# A minibinder for a Brevundimonas M15 metallopeptidase

The target is an M15 family metallopeptidase from Brevundimonas.

Target sequence: MPRSAAHLVVSEEHADRLTRLLRRDVLDAYRRMAAAARAEVPEIASDPELLQIFSGFRDPEADAARCAQQGNCDGLRRAVCSAHRTGTAVDLYVGRLPGLGVDSTVPASRQAMSRGATYRWLAANAGRFGFVPYVYEPWHWEYVRPWDPSFAP

Starting binder: MDKAELLEFLAKNFTARQIRRIIDLLQYYIRYRERNGDPLSPEERADIEQFMVDLAIIEEEKQ

This is the structural model for those sequences.
Amino acid sequence: MPRSAAHLVVSEEHADRLTRLLRRDVLDAYRRMAAAARAEVPEIASDPELLQIFSGFRDPEADAARCAQQGNCDGLRRAVCSAHRTGTAVDLYVGRLPGLGVDSTVPASRQAMSRGATYRWLAANAGRFGFVPYVYEPWHWEYVRPWDPSFAP
Amino acid sequence: MDKAELLEFLAKNFTARQIRRIIDLLQYYIRYRERNGDPLSPEERADIEQFMVDLAIIEEEKQ
């Protein structure tokens, strides 16, 4: 699986180029998933913010700094952080509680996200596109299919 | 045993750490199926993911 920046592209759905890089085949899969979600779920169709990417690739040094800052470098959650290092993990807007962030780990926030229509669609359907969940971060989805070399630059 | 009885049994008899381990195994299973080209059906995915969400709620309540 390639890990060089040459296989990463910026999602054109976002203004912040630096935090929304993804592996080329992952971006393609995400686009197909988001399009299907909007076609199948009226709530998603009516809200252009839903399923927008707010985080993708993190270089290893930035990821280590974020892990240390957030206190999540224990062995239990480290694998999830490292998935962003390969451009195969995406953080997707799935709703939020007023006054809390799109990635709030407060239990009430996580539960509200998990019960929403957007998360429930992802739970049933993200596998069609190669994405798997992490239940403790309802926004966090990881593409797990092999690299498709037809996307090489 | 229906789902509600199972969840109540787990809440009563398992620690938060044990519940977390069950969740981790289920997440691994989904990943394993997908990586090996034998993905779960949408129905199976939804059932397992809803079960994990329910377990995560129990885990949090026990902390």

All the structures and binding effects described here come from calculation rather than experiment.

## The far end of helix 3

The first variant puts E59K into the starting binder, and predicted affinity decreases. E59, on the binder's helix 3, lies against the target's loop residue Y136 and hydrogen-bonds to it. Lysine keeps the contact but loses the bond, probably because its amine cannot accept a hydrogen bond as a carboxylate can. The starting design remains the running best.

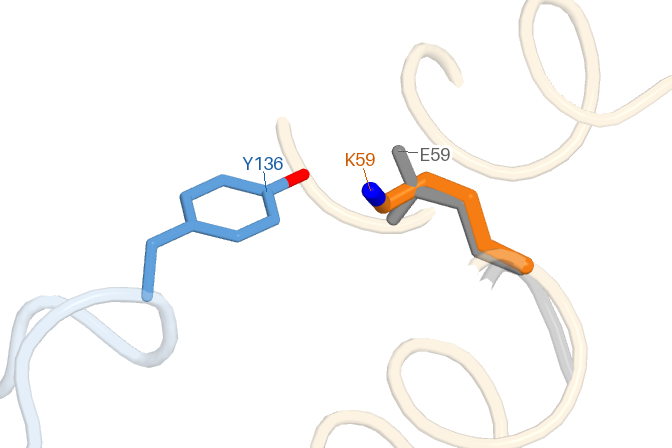
E59K beside the target's Y136, with the old side chain in gray, the new one in orange and target residues in blue. The close-ups each come from a single predicted structure, whose polar contacts are dashed; the text follows the consensus of the predictions, so the two can differ.

With E60V, predicted affinity decreases sharply. The binder's E60 rests on the target's P107 and forms a salt bridge with its R110. Valine has no charge to offer that arginine, which may account for the loss, although the variant cannot be placed reliably enough to read its contacts.

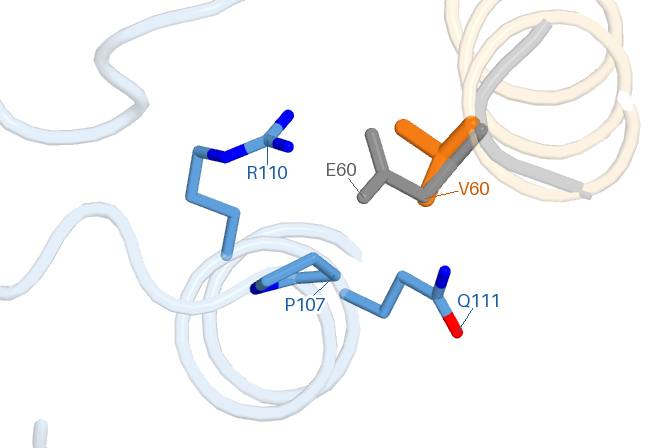
E60V laid onto the earlier design's pose, with the target's P107, R110 and Q111.

M52W leaves predicted affinity about the same. The methionine, also on helix 3, touches the target's V135. The larger tryptophan keeps that contact, reaches the target's P133 and hydrogen-bonds to its Y119. Meanwhile the binder's Q27, I30 and E59 lose packing against the target's V135, P133 and Y136, respectively, so gains and losses may cancel. The swap is not kept.

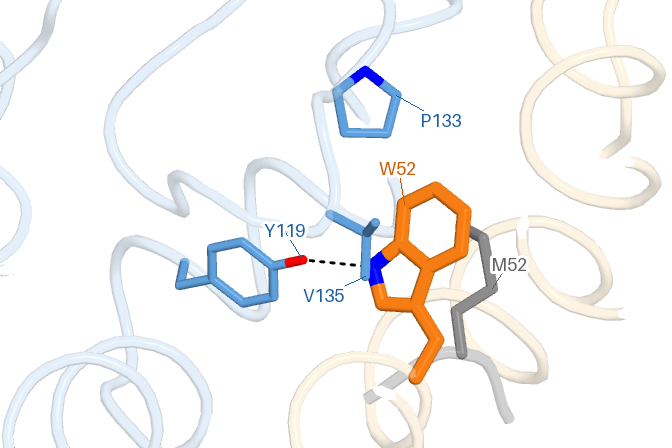
M52W with the target's Y119, P133 and V135.

## Contacts at the target's R145, Y136 and R110

On helix 2, E34Y brings a large decrease in predicted affinity. The glutamate sits against the target's G130, V132 and V144 and pairs with its R145. A bulky, neutral ring cannot make that salt bridge and may fit poorly, but the variant's position on the target is too uncertain to tell.

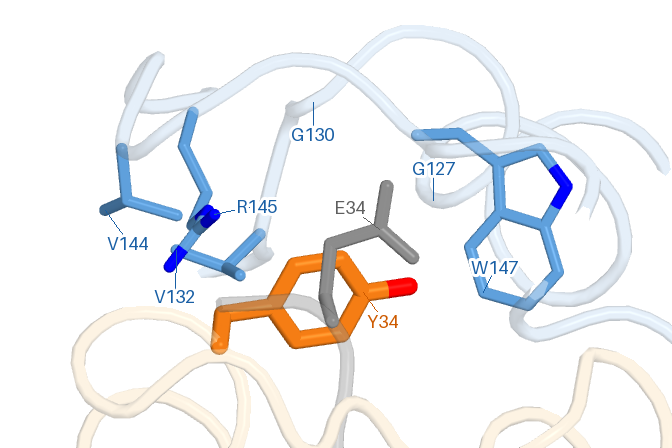
E34Y among the target's G127, G130, V132, V144, R145 and W147.

Predicted affinity also decreases steeply with E59V, and again no dependable binding arrangement emerges. Valine is short and nonpolar, so it cannot reproduce the glutamate's hydrogen bond to the target's Y136. Its branched shape is also less comfortable in a helix, which could be why it fares worse than lysine.

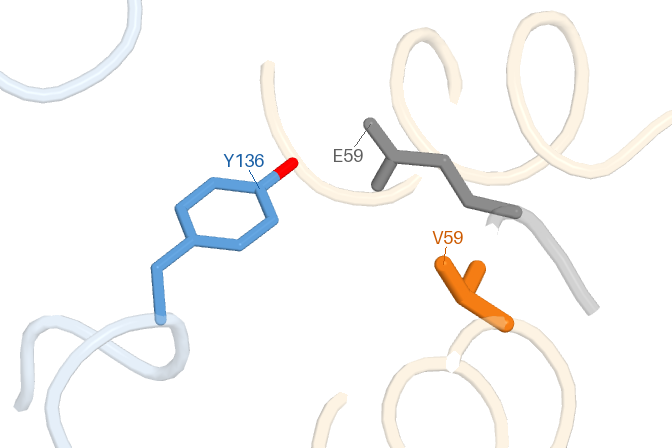
E59V next to the target's Y136.

With E60D, predicted affinity increases. Aspartate keeps both the contact with the target's P107 and the salt bridge to its R110, and adds a hydrogen bond to its Q111. Elsewhere, the binder's V53 comes to touch the target's Y119. The shorter side chain seems to hold the same charge in a better place, and this variant becomes the running best.

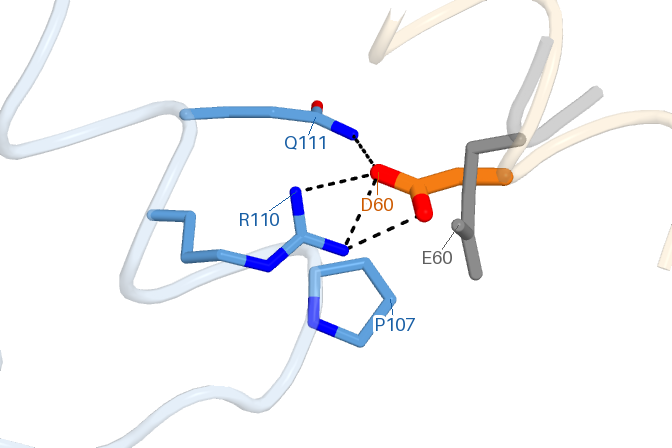
E60D with the target's P107, R110 and Q111.

## Around the target's A124 and the V135–Y136 loop

P42D, made on the E60D background, decreases predicted affinity substantially. The proline, at the start of helix 3, only grazes the target's A124, and the aspartate makes similarly faint contact with A124 and R128. The binder's R35 even gains a salt bridge to the target's E142. These contacts do not explain the loss; perhaps proline's rigidity helps set up the helix.

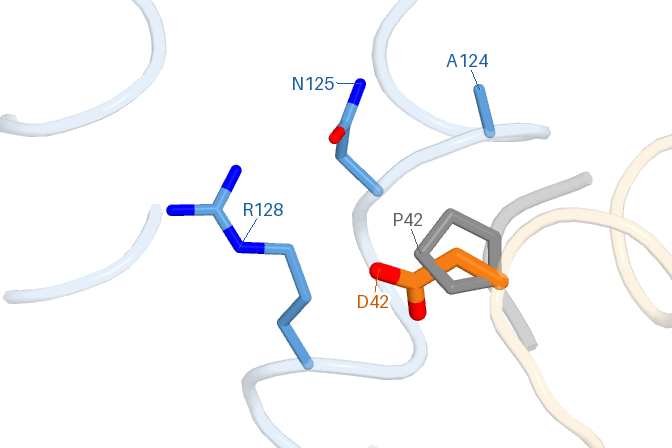
P42D near the target's A124, N125 and R128.

E59K is tried again, now alongside D60, and predicted affinity decreases. As before, lysine touches the target's Y136 without hydrogen-bonding to it. The binder's D24 picks up a bond to that tyrosine, while D60 loses its bond to the target's Q111. A bond from elsewhere apparently does not make up the difference.

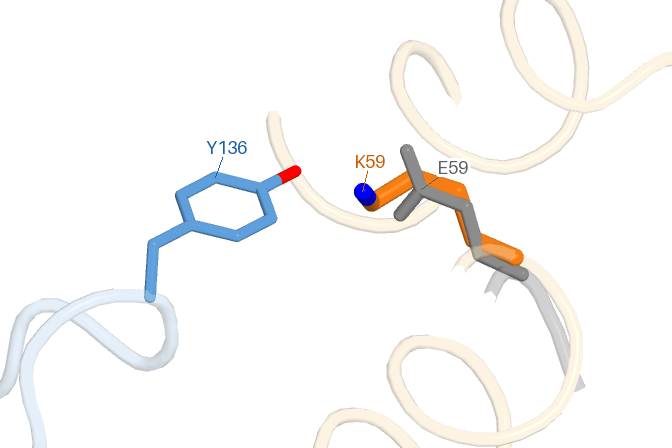
E59K in the D60 background, beside the target's Y136.

A large decrease in predicted affinity follows I23M, on helix 2. Isoleucine leans on the target's Y136, and methionine touches both Y136 and V135, but the binder's E59 loses its packing against the tyrosine. The longer, more flexible chain may disturb the fit around this loop, though the contact changes look small for such a drop.

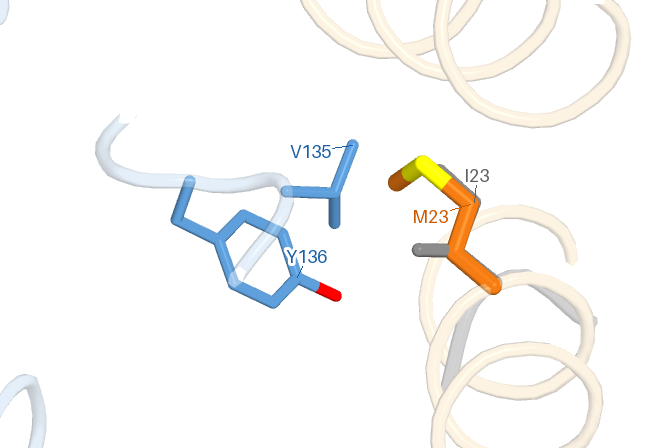
I23M against the target's V135 and Y136.

For R45W, predicted affinity decreases markedly. The arginine on helix 3 hydrogen-bonds to the backbone of the target's F131, and tryptophan trades that bond for contact with G127, V132 and P133. The binder's E49 finds new polar partners in the target's Y119 and R120, but A46, E49 and V53 each give up some packing. The ring may be wedging the helix out of its seat.

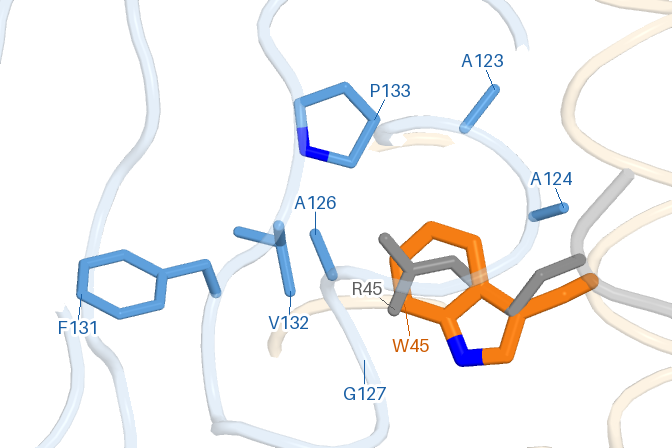
R45W with the target's A123, A124, A126, G127, F131, V132 and P133.

## Charged positions on helices 3 and 2

D60Q decreases predicted affinity. Glutamine still touches the target's P107, but the salt bridge to R110 and the hydrogen bond to Q111 are gone. Glutamine is close to the original glutamate in shape, so this result, together with the valine one, suggests that position 60 needs a negative charge.

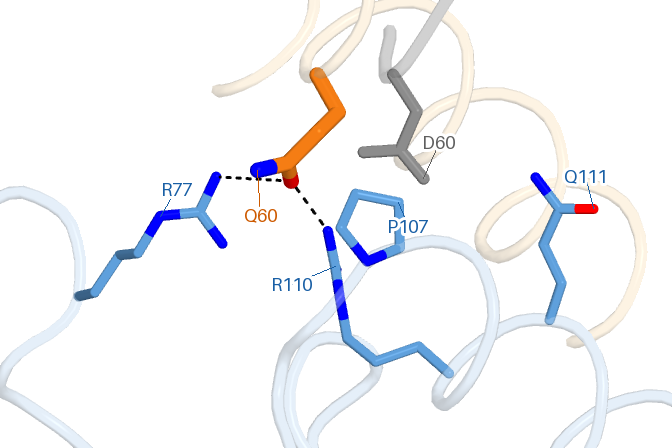
D60Q with the target's R77, P107, R110 and Q111.

Predicted affinity decreases heavily with E49K. The glutamate, midway along helix 3, lies against the target's A123 and P133 without forming a salt bridge. The lysine variant has no trustworthy placement on the target, so there are no new contacts to compare and the cause remains open.

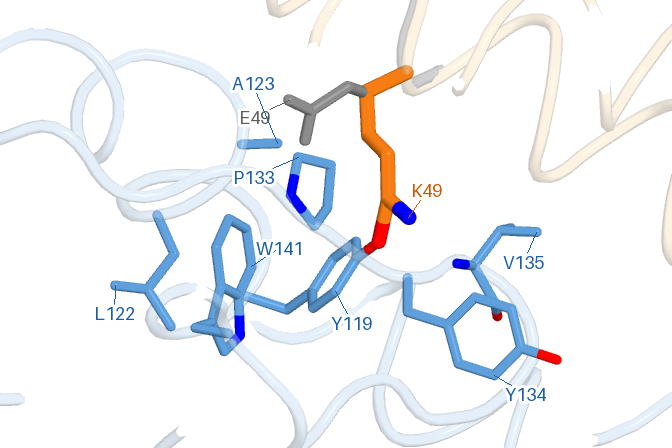
E49K amid the target's Y119, L122, A123, P133, Y134, V135 and W141.

R20A makes essentially no difference to predicted affinity. In the running best, this helix 2 arginine rests on the target's Y136, whereas alanine just brushes Y136 and R77. The long side chain seems to contribute little overall, perhaps because its contact is offset by having a positive charge near the target's R77. The swap is not carried forward.

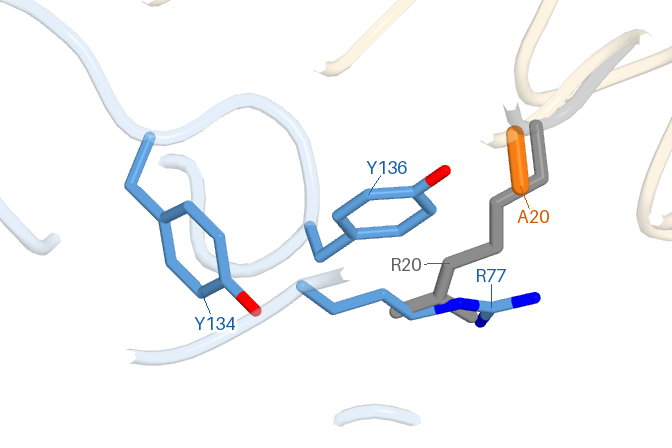
R20A near the target's R77, Y134 and Y136.

With R31D, predicted affinity increases greatly. The helix 2 arginine forms a salt bridge with the target's E142, while the aspartate has no stable contact with the target at all. The whole binder shifts: its R20 and I23 leave the target's Y136, and its Q27 leaves Y134. On helix 3, R45 now meets the target's A124 and A46 meets R120, and on helix 1, K3 ends up near the like-charged R115 of the target.

The gain therefore appears to be indirect. Losing the salt bridge may free the binder to settle helix 3 more favorably, and the extra negative charge may suit an arginine-rich surface. This variant, carrying both E60D and R31D, becomes the running best.

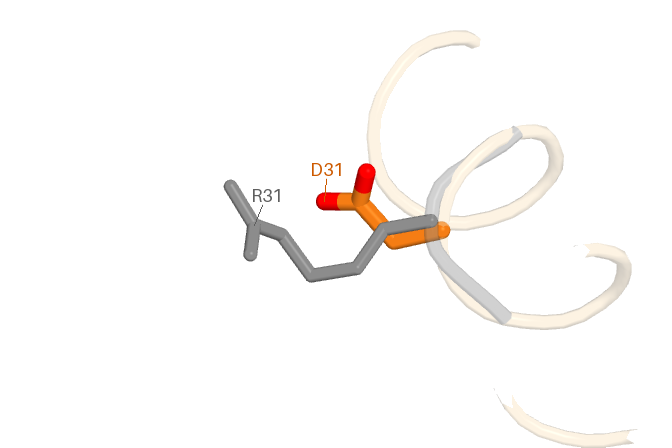
R31D with the old binder laid onto the new pose, where no target residue is close enough to be drawn.

## Helix 3 from the target's Y136 to its R120

In the shifted pose, E59H leaves predicted affinity roughly unchanged. Histidine both touches the target's Y136 and hydrogen-bonds to it, just as glutamate does, and the binder's D60 gains contact with the same tyrosine. Set beside lysine and valine, tried in earlier backgrounds, this suggests that the hydrogen bond matters more than the charge at position 59. The running best keeps E59.

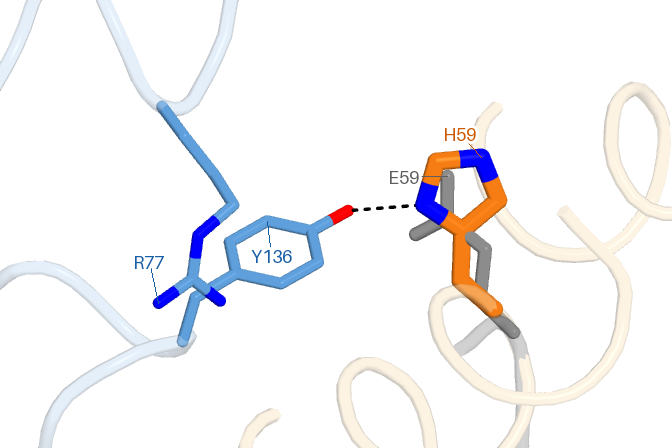
E59H with the target's R77 and Y136.

M52Y produces a steep decrease in predicted affinity. Tyrosine touches the target's V135 as methionine does, but the binder moves. Its I23 returns to the target's Y136 and its R20 approaches the like-charged R77, while R45 leaves the target's A124, and A46 and D47 lose their hold on R120. Tryptophan was tolerated here in the starting design, so bulk alone is an incomplete explanation; the cost seems to lie in losing the newer pose.

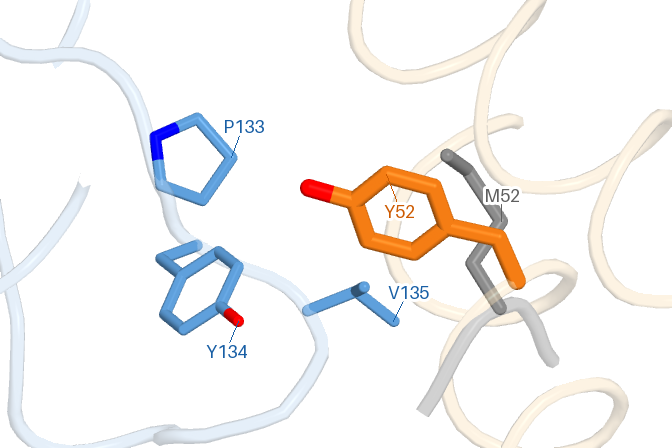
M52Y beside the target's P133, Y134 and V135.

Predicted affinity holds about level with E49R. Arginine keeps the glutamate's contact with the target's A123 and extends to P133, while the binder's M52 loses touch with the target's V135. A positive charge is thus acceptable here, at least in this pose. Lysine was tried before the shift, so either the background or the side chain could explain the contrast. E49 stays.

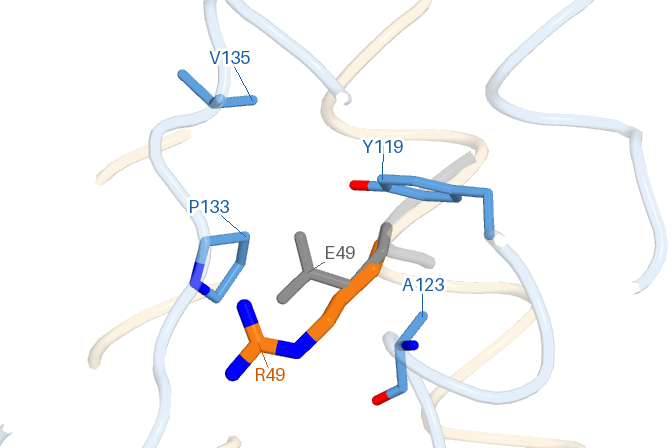
E49R with the target's Y119, A123, P133 and V135.

A46E decreases predicted affinity by a wide margin. The binder's alanine sits against the target's R120, but the glutamate touches A124 instead of pairing with the arginine. The binder shifts, its D47 loses the salt bridge to R120, and its R20 again comes near the target's R77. There is probably too little room for a long side chain at this spot.

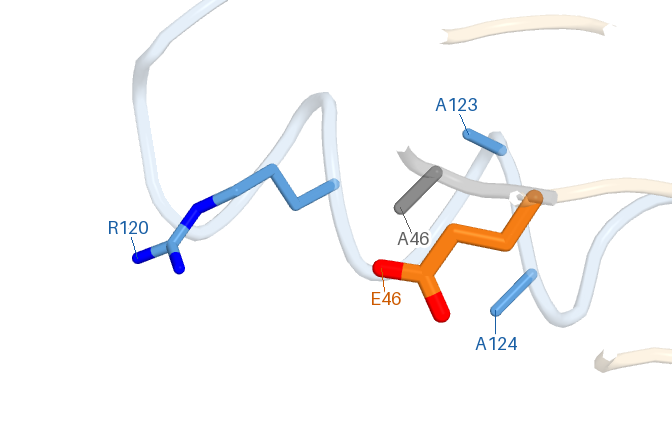
A46E near the target's R120, A123 and A124.

With Q50Y, predicted affinity decreases considerably. The binder's glutamine lies against the target's S114 and R115 and hydrogen-bonds to its R120. Tyrosine touches the target's Y119 and R120 instead, without that bond, and the binder's V53 loses contact with the target's R110. A slim, polar side chain seems to suit this arginine-flanked site better than a ring, and the swap is dropped.

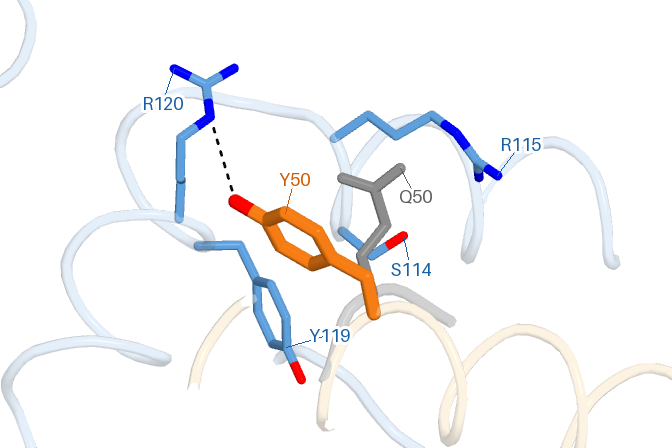
Q50Y among the target's S114, R115, Y119 and R120.

## What this target wants

The best design overall carries R31D and E60D. Its predicted affinity is far higher than that of the starting binder, and its interface is modelled with confidence.

Final sequence: MDKAELLEFLAKNFTARQIRRIIDLLQYYIDYRERNGDPLSPEERADIEQFMVDLAIIEDEKQ

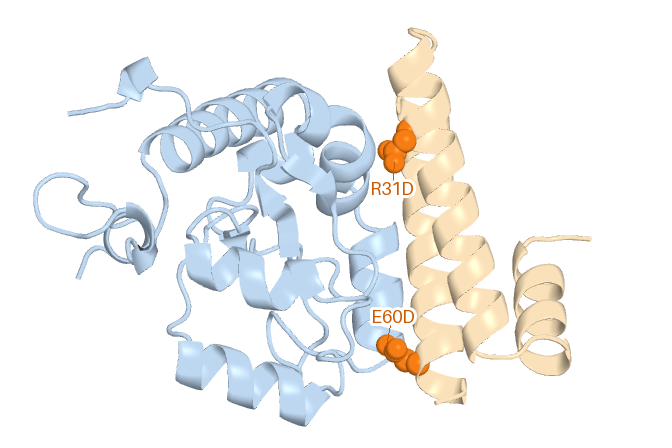
The whole final complex, with the target in pale blue, the binder in pale orange and the side chains that differ from the start as orange spheres.

The predictions favor an interface carried by binder helix 3, with acidic side chains facing the target's arginines. The binder's D47 pairs with the target's R120, D54 with R115, and D60 with both R77 and R110. Of these positions only 60 was varied, and there aspartate does better than glutamate, while neutral side chains lose ground.

Between the charges, the binder's V53 and I57 supply nonpolar contact along the target's P107, R110, S114 and Y119, and its M52 and A56 cover the V135–Y136 loop. The models prefer a small residue at binder position 46, a slim hydrogen-bonding one at 50, and one at 59 that can hydrogen-bond to the target's Y136, as glutamate and histidine do. Position 49 accepts glutamate or arginine in the final pose. At position 31, aspartate is favored over arginine even though it makes no lasting contact.

The predictions argue against neutralizing position 60, against lysine or valine at 59, and against glutamate at 46 or tyrosine at 50 or 52. I23M, E34Y, P42D, R45W and E49K are also disfavored, although they were tried only before the pose shifted. Throughout, a new contact counts for little if it appears to unseat helix 3.